# Side-chain preferences of an antibody Fv against a Pseudomonas DUF1799 protein

The starting design is an antibody Fv modelled against a DUF1799 domain-containing protein from Pseudomonas, where it sits across a largely helical surface and a short connecting loop.

Target sequence: MTLDDIEEEVVEVLPDAWPAFRLFDAMGTQWRVASGGPSGLDYAAIPAAASMLGIKRRDLTDIFPDLRVMEVEALAVMAESME

Starting design: VH: EVQLVESGGGLVQPGGSLRLSCAASGFTFSDSIMNWVRQAPGKGLEWVGEISAEFLGSTTHYAESVKGRFTISRDDSKNSLYLQMNSLKTEDTAVYYCARELGAVNMSGPEGERKSPWGQGTTVTVSS VL: DIVMTQTPLSLSVTPGQPASISCKSSQSVLYYGVINVLNWVLQKPGQSPQRLIYEASKRDSGVPDRFSGSGSGTDFTLKISRVEAEDVGVYYCMQLMEEPTFGQGTKLEIK

Structure prediction before any mutation:
């Protein structure tokens, strides 16, 4: 299971999270990497990605919690896949 | 080629109504924030309102001077943006532009996805 | 609303000389401390507006390198290192943090 597979499942299960999914997808390769693999999204890259998508400051505040949920779920799935 | 073309302008009496259209091509319209901006004769640019991208719910925001009188809508299947103007006043006389508000998209997209075009404008004259 | 204030409102420049336009916002337009969501727009005589600079300092495609933008937060400057005849028009700063707003415009003329 890859990050693309997780993104598809999240979209199907949480349709209200479409803005967060679009941002998560735009973050693609913006992961912090530690010696044991990915450790989380590079939050410093979020404003640039959000700005490119046209997400206003007021909207990002509402989107960020859903993005955090997707991050946690992606990390969990990636940890399982590295067995 | 990236294009925005406004239409529907004309002469209308105070209190009247008019509907402007903006036809878009050459970029992913549904992913774009679209704006209406106007310019009264001899004056600067004044933002009228915006409509957000489809994934953000196509939500609208308006300048205080037009709130309650103007309505922005979009039809993403037709790549079209609309401005319904009601209760028109003489101070609404202006050239009306549609404009794409978006920064750069990813580098693998068509070059048009990085442009922020403005249309050529359509003139609305509100006069008795 | 974020109010954008430009100075000067009018500028008359000898060809080949530099020009500088200031734009100040009533609130910071620095998006989450990282991106200045400020554009510079030029309207040449008889034409529609066109974007020149985005994110305060990045030139749009096809914009000559004699144009440069600088500043952050609330204070921004557009500089033209050597003004040419084709640079005449009205320059606007525009913020995109929330609902967009424009400065009053700066008319650039050749003397």
């Amino acid at each position: 299971m890859t990050l693309d597979d997780i993104e598809e499942e999240v979209v199907e299960v949480l349709p209200d999270a479409w803005p967060a999914f679009r941002l998560f997808d735009a973050m693609g390769t913006q992961w912090r990497v530690a010696s044991g693999g990915p450790s989380g999204l590079d939050y410093a890259a979020i404003p640039a990605a959000a700005s490119m998508l046209g997400i206003k400051r007021r909207d990002l505040t509402d989107i960020f919690p859903d993005l955090r949920v997707m991050e946690v779920e992606a990390l969990a799935v990636m940890a399982e896949s590295m067995e | 080629e990236v294009q925005l073309v406004e239409s529907g302008g004309g002469l209308v009496q105070p209190g009247g109504s008019l509907r402007l259209s903006c036809a878009a091509s050459g970029f992913t319209f549904s992913d774009s924030i679209m704006n209406w901006v106007r310019q009264a004769p001899g004056k600067g640019l004044e933002w009228v309102g915006e409509i957000s991208a489809e994934f953000l719910g196509s939500t609208t925001h308006y300048a205080e001077s037009v709130k309650g009188r103007f309505t922005i809508s979009r039809d993403d299947s037709k790549n079209s943006l609309y401005l319904q103007m009601n209760s028109l006043k003489t101070e609404d006389t202006a050239v009306y532009y549609c404009a794409r508000e978006l920064g750069a998209v990813n580098m693998s997209g068509p070059e048009g996805e990085r442009k922020s075009p403005w249309g050529q404008g359509t003139t609305v004259t509100v006069s008795s | 609303d974020i109010v954008m204030t430009q100075t000067p409102l009018s500028l008359s420049v000898t060809p080949g000389q530099p020009a500088s336009i200031s734009c100040k916002s009533s609130q910071s337009v620095l998006y989450y401390g990282v991106i200045n969501v400020l554009n510079w727009v030029l309207q040449k005589p008889g034409q529609s507006p066109q974007r020149l600079i985005y994110e305060a300092s990045k030139r749009d495609s096809g914009v000559p390198d004699r144009f440069s933008g600088s500043g952050s937060g609330t204070d921004f400057t557009l500089k033209i290192s050597r003004v040419e005849a084709e640079d005449v028009g009205v320059y606007y700063c525009m913020q995109l943090m929330e609902e967009p707003t424009f400065g009053q415009g700066t008319k650039l003329e050749i003397k």

Binder residues carry the prefix H: or L: for the heavy or light chain, and target residues have no prefix. Numbering is sequential along each chain and follows no antibody scheme. However reasonable they appear, the structures and binding effects described here are computed and have not been measured.

The target's loop comprises Gly54, Ile55 and Lys56, and leads into Arg57 and Arg58. Binder glutamates meet the three basic residues: H:Glu101 pairs with Lys56, L:Glu98 with both arginines, and H:Glu50 and L:Glu99 with Arg58. In CDR-L1, L:Tyr31 and L:Tyr32 lie against Pro47 and Arg57 and hydrogen-bond to the target's backbone. On the heavy-chain side, H:Phe55, H:Leu56 and H:Leu102 together cover the nonpolar Pro19, Leu53 and Ile55, while H:Ile33 rests on Gly54 and H:Asp31 pairs with Arg22. Each variant is made from, and compared with, the running best.

## 1. L:Glu98→Gly

The swap L:Glu98→Gly in CDR-L3 is predicted to be strongly deleterious. The glutamate forms salt bridges with Arg57 and Arg58, and its backbone hydrogen-bonds to Lys56. The variant cannot be placed reliably on the target, but glycine necessarily gives up the charge and may also loosen the loop.

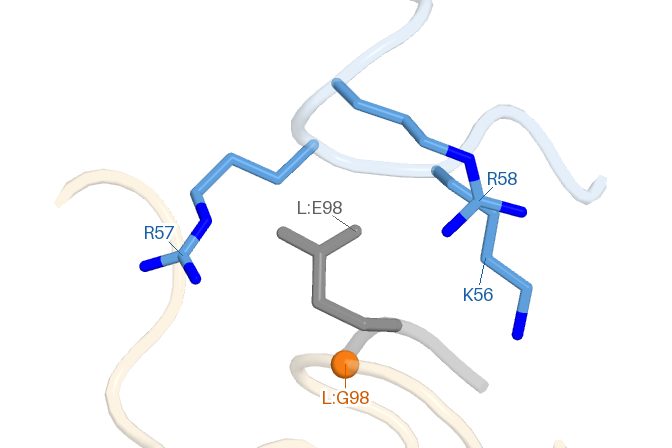
L:Glu98→Gly laid onto the earlier pose, with the old side chain in gray, the new residue in orange, and the target's Lys56, Arg57 and Arg58 in blue. Dashes in these pictures mark polar contacts in a single prediction; some don't hold up in repeat predictions, and the text doesn't count them.

## 2. L:Glu99→Trp

At the next position, L:Glu99→Trp is predicted to be neutral and is not retained. A salt bridge to Arg58 gives way to a glancing contact. The backbone of L:Glu98 now bonds to Arg58 instead of Lys56, and L:Met97 leaves Arg57. Arg58 keeps other acidic partners, which may make this bridge dispensable.

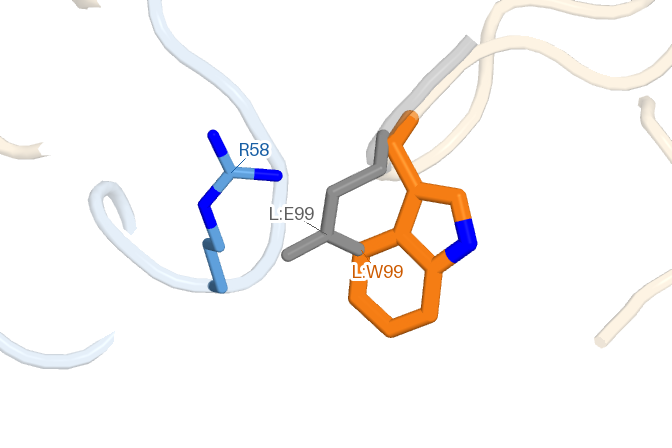
L:Glu99→Trp beside the target's Arg58.

## 3. L:Met97→Glu

The CDR-L3 variant L:Met97→Glu scores about level with the running best, which stays unchanged. Methionine lies against Arg57, whereas glutamate forms a salt bridge with it. Meanwhile L:Glu98 loses its bridge to Arg58, so the gain and the loss may cancel.

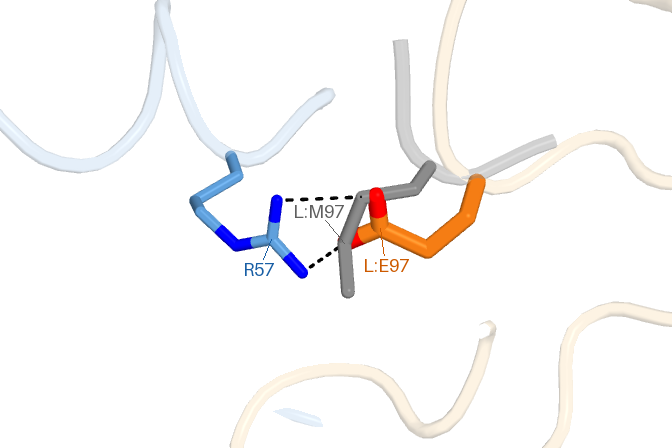
L:Met97→Glu beside the target's Arg57.

## 4. H:Phe55→Asn

In CDR-H2, H:Phe55→Asn is expected to reduce affinity. The phenyl ring contacts Pro19, Arg22, Leu53 and Ile55, spanning two segments of the target. No dependable pose emerges for the variant, but a small polar amide is probably a poor cover for this mostly nonpolar patch.

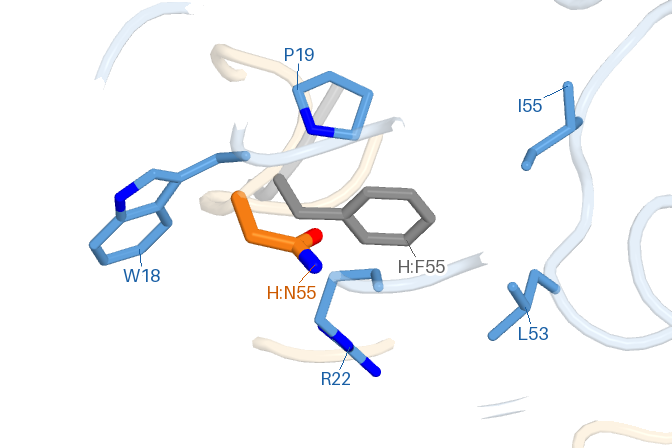
H:Phe55→Asn laid onto the earlier pose, with the target's Trp18, Pro19, Arg22, Leu53 and Ile55.

## 5. L:Glu55→His

The CDR-L2 swap L:Glu55→His is computed to be unfavorable. The glutamate has no persistent contact with the target, and the variant's placement is uncertain, so the contacts do not explain the result.

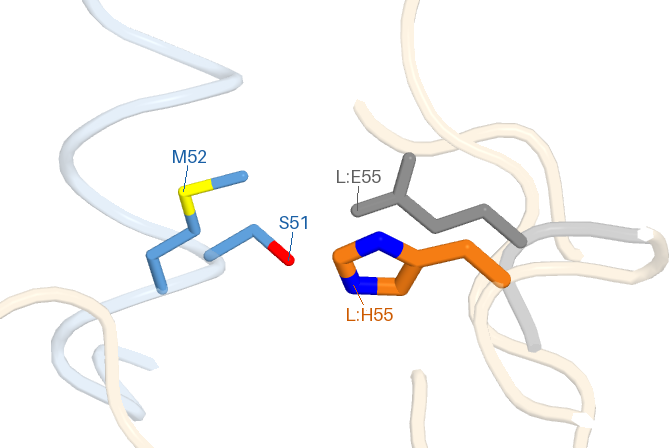
L:Glu55→His with the target's Ser51 and Met52.

## 6. H:Asp31→Trp

With H:Asp31→Trp in CDR-H1, the design is inferior by the score. Aspartate forms a salt bridge with Arg22, which an uncharged indole cannot reproduce. That loss is a plausible cause, although the model does not establish where the tryptophan would lie.

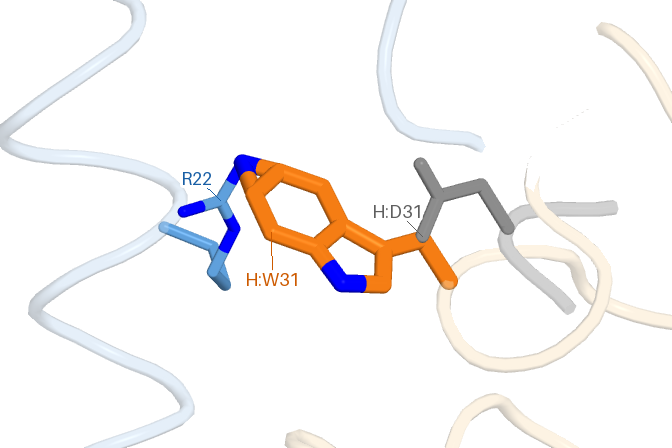
H:Asp31→Trp with the target's Arg22.

## 7. L:Met97→Tyr

Back in CDR-L3, L:Met97→Tyr scores below the running best. The flexible methionine rests on Arg57, and a rigid ring may be harder to accommodate there. The variant has no trustworthy pose with which to check this.

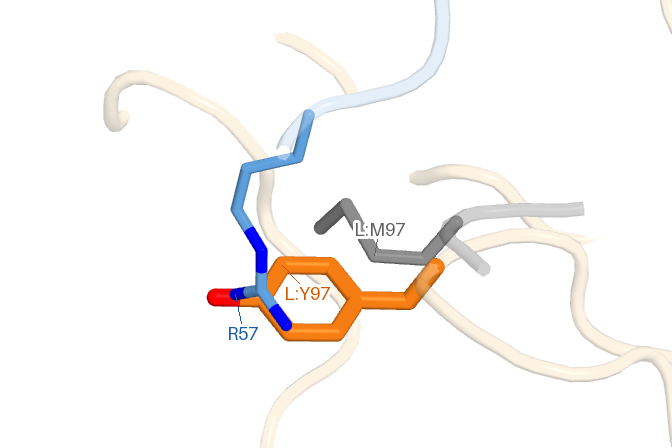
L:Met97→Tyr superposed on the earlier pose, beside the target's Arg57.

## 8. H:Leu102→Phe

In CDR-H3, H:Leu102→Phe is expected to reduce affinity sharply. Leucine sits against Leu53, and with phenylalanine the binding geometry is unresolved. Both side chains are hydrophobic, so the penalty probably reflects size or shape, with a flat ring fitting badly where a branched chain fits well.

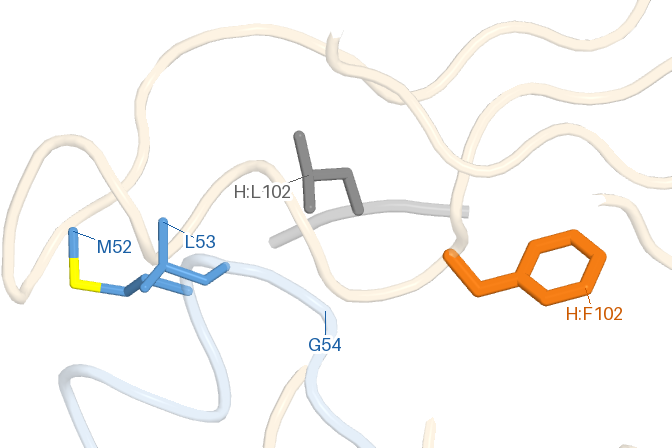
H:Leu102→Phe laid onto the earlier pose, with the target's Met52, Leu53 and Gly54.

## 9. L:Leu96→Glu

The CDR-L3 swap L:Leu96→Glu is predicted to be neutral and is not carried forward. This position bonds to Lys56 through its backbone, and glutamate does the same, which may explain the tolerance. Elsewhere, L:Met97 gains a main-chain hydrogen bond with the backbone of Arg57, while the framework residue H:His61 stops packing against Arg58.

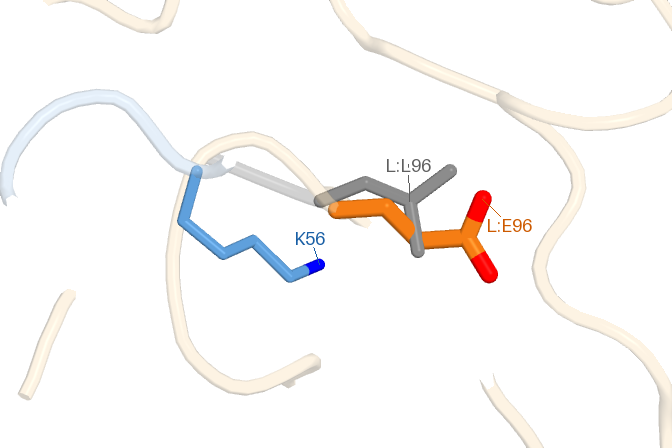
L:Leu96→Glu beside the target's Lys56.

## 10. L:Met97→Trp

The variant L:Met97→Trp is computed to be unfavorable. No reliable pose shows what replaces methionine's contact with Arg57. Methionine and glutamate perform alike here while tyrosine and tryptophan both fall behind, suggesting that a slender, flexible side chain matters more than its charge.

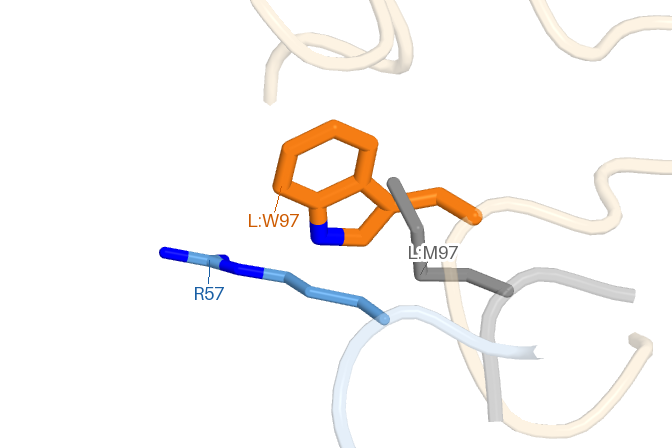
L:Met97→Trp with the target's Arg57.

## 11. H:Gly109→Pro

In CDR-H3, H:Gly109→Pro is predicted to be deleterious, leaving the starting design as the running best. Contacts offer no explanation, since the glycine makes no lasting ones with the target and the variant's pose is uncertain. Proline may forbid a backbone conformation that the loop needs.

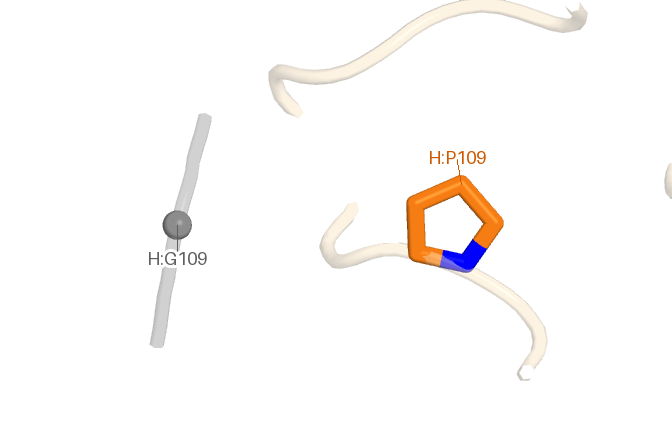
H:Gly109→Pro laid onto the earlier pose, with no target residue near enough to draw.

## 12. H:Ile33→Asn

In CDR-H1, H:Ile33→Asn is predicted to be beneficial, and the variant becomes the running best. Isoleucine simply rests on Gly54, whereas asparagine hydrogen-bonds to its backbone. Having no side chain, glycine leaves its main chain accessible, and a polar partner plausibly suits that surface better than a hydrocarbon does.

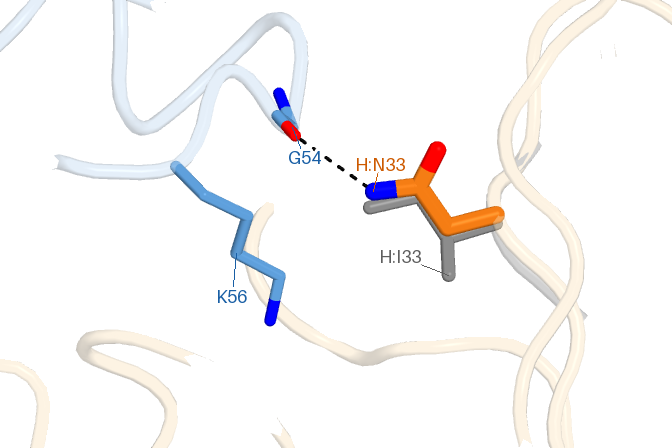
H:Ile33→Asn with the target's Gly54 and Lys56.

## 13. H:Gly103→Arg

The CDR-H3 variant H:Gly103→Arg scores about the same as the new running best and is not retained. Glycine has no consistent target contact, while arginine reaches the backbone of Ile55 with a hydrogen bond. Any benefit may be offset by bringing a positive charge near Lys56 and Arg57.

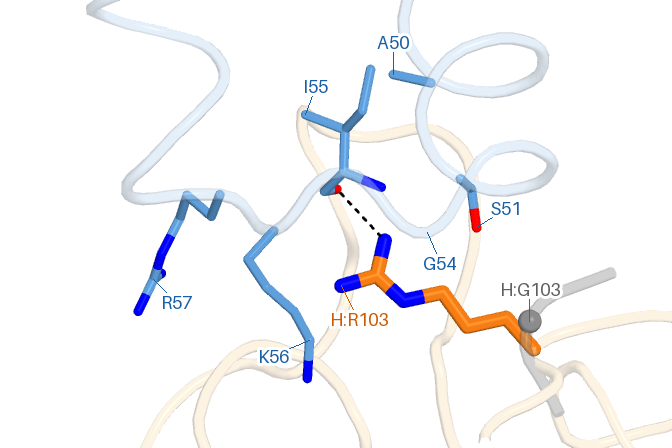
H:Gly103→Arg among the target's Ala50, Ser51, Gly54, Ile55, Lys56 and Arg57.

## 14. H:Asn33→Ser

The CDR-H1 variant H:Asn33→Ser scores far below the running best, so asparagine stays. Serine can also form hydrogen bonds, but it may be too short to reach the Gly54 backbone as asparagine does. No credible pose confirms this, although the results for isoleucine, asparagine and serine together suggest that both polarity and reach count.

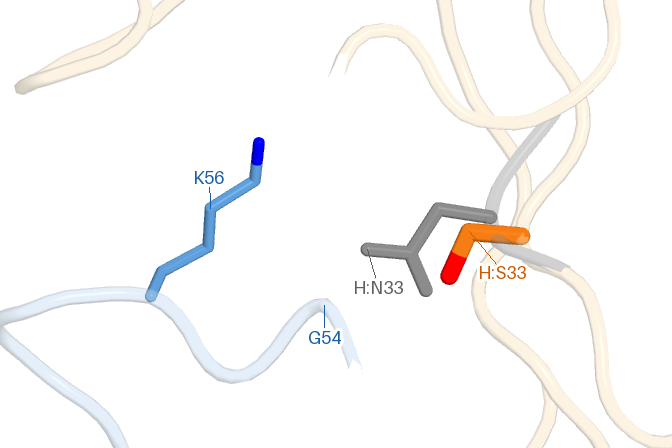
H:Asn33→Ser with the target's Gly54 and Lys56.

## 15. H:Met107→Pro

With H:Met107→Pro in CDR-H3, the design is superior by the score, and the swap joins H:Asn33 in the running best. Neither methionine nor proline holds a stable contact with the target. However, the adjacent H:Asn106 now lies against Met52, while H:His61 loses its packing on Arg58. The effect therefore appears indirect, with proline perhaps holding the loop in a shape that presents its neighbor to the target.

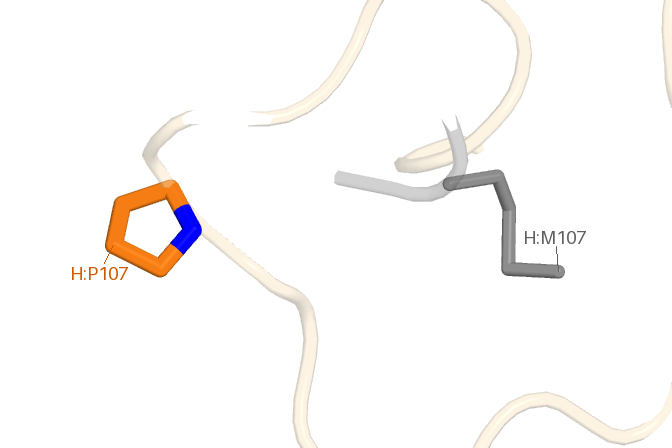
H:Met107→Pro, with the old binder laid onto the new pose and no target residue near enough to draw.

## 16. H:Asp31→Tyr

The CDR-H1 swap H:Asp31→Tyr is computed to be unfavorable. Tyrosine lies against Arg22, so contact persists, but the salt bridge is gone. Together with the tryptophan variant, this suggests that Arg22 is better served by a carboxylate than by an aromatic surface.

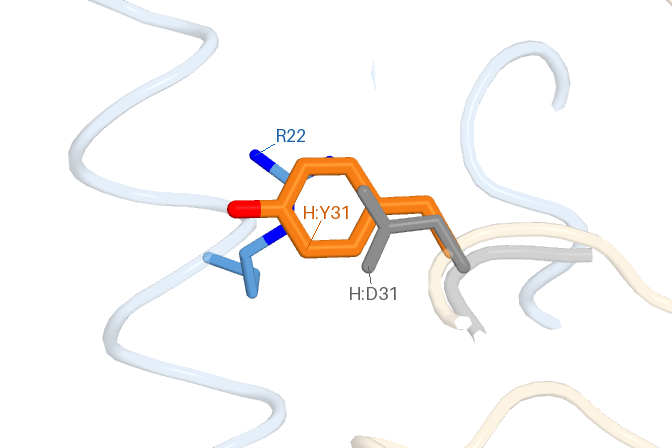
H:Asp31→Tyr beside the target's Arg22.

## 17. L:Tyr31→Val

In CDR-L1, L:Tyr31→Val is expected to reduce affinity. In the running best, the tyrosine touches Pro47, Ala50, Ser51, Ile55, Lys56, Arg57 and Leu60 and hydrogen-bonds to the Ile55 backbone, whereas valine only grazes Arg57. Hydrogen bonds from L:Tyr32 to Thr61 and from the L:Leu96 backbone to Lys56 also disappear, and L:Ile35 shifts from Ala48 to Pro47. Added packing of H:His61 on Arg58 and H:Pro107 on Met52 apparently fails to compensate.

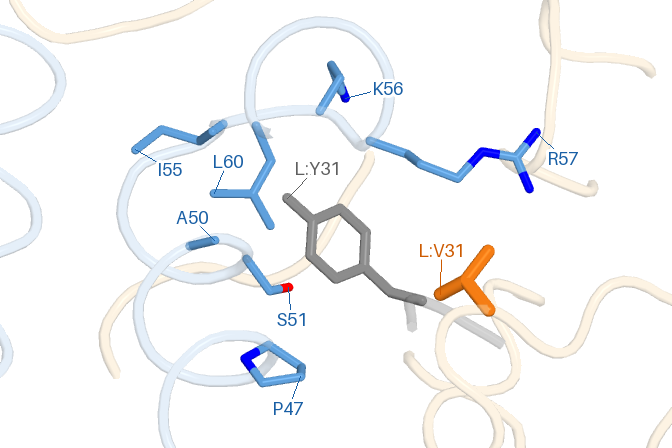
L:Tyr31→Val among the target's Pro47, Ala50, Ser51, Ile55, Lys56, Arg57 and Leu60.

## 18. H:Gly103→Met

In CDR-H3, H:Gly103→Met is expected to enhance affinity and is carried forward. Glycine at this stage only brushes Ser51, while methionine lies across Ser51, Gly54, Ile55 and Lys56, although H:Leu56 loses its contact with Ile55. Methionine probably fills vacant space without the positive charge that arginine brings. That comparison is imperfect, because the arginine variant lacks H:Pro107.

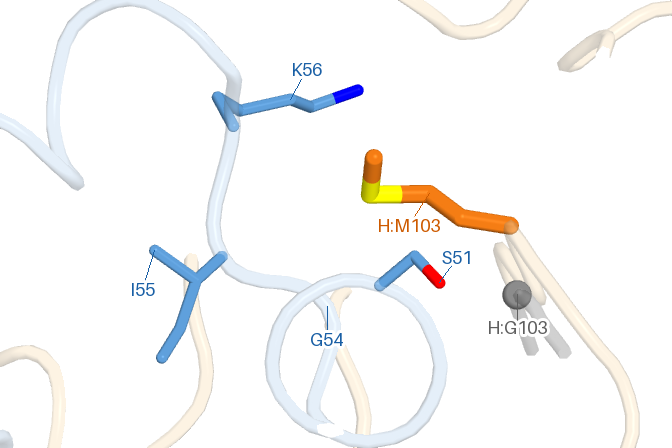
H:Gly103→Met with the target's Ser51, Gly54, Ile55 and Lys56.

## The resulting design and the target's preferences

The best design overall combines H:Ile33→Asn, H:Met107→Pro and H:Gly103→Met. It scores far above the starting design, and its interface is predicted with moderate confidence.

Final design: VH: EVQLVESGGGLVQPGGSLRLSCAASGFTFSDSNMNWVRQAPGKGLEWVGEISAEFLGSTTHYAESVKGRFTISRDDSKNSLYLQMNSLKTEDTAVYYCARELMAVNPSGPEGERKSPWGQGTTVTVSS VL: DIVMTQTPLSLSVTPGQPASISCKSSQSVLYYGVINVLNWVLQKPGQSPQRLIYEASKRDSGVPDRFSGSGSGTDFTLKISRVEAEDVGVYYCMQLMEEPTFGQGTKLEIK

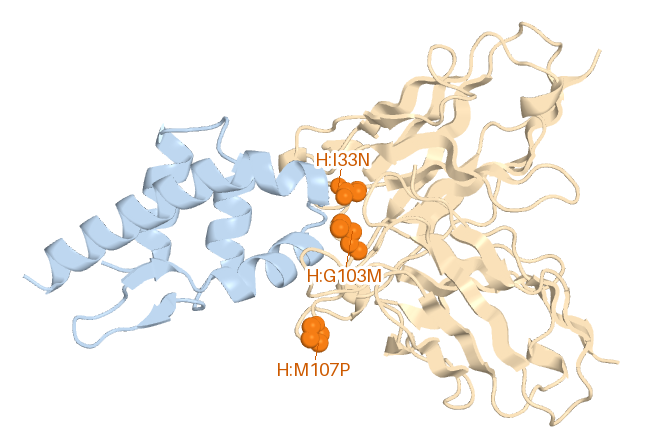
The whole final complex, with the target in pale blue, the binder in pale orange, and the side chains that differ from the start as orange spheres.

The predictions favor acidic side chains opposite the target's basic residues, particularly L:Glu98 at Arg57 and Arg58, and H:Asp31 at Arg22. H:Glu50 and H:Glu101 also form salt bridges, but no variant tests them. Not every charge counts equally, since replacing L:Glu99 with tryptophan, or adding glutamate at L:96 or L:97, changes little.

Around the target's loop, they favor close fit and hydrogen bonds to the backbone: asparagine at H:33 for Gly54, tyrosine at L:31 for Ile55 and its surroundings, and a flexible, uncharged methionine at H:103. The nonpolar patch around Pro19 and Leu53 is best matched by phenylalanine at H:55 and leucine at H:102. Proline at H:107 appears to help through loop shape.

They disfavor aromatic rings at H:31, L:97 and especially H:102, as well as the smaller replacements tried at L:98, H:33, H:55 and L:31. They also argue against proline at H:109 and histidine at L:55, even though the original residues there make no sustained contact with the target.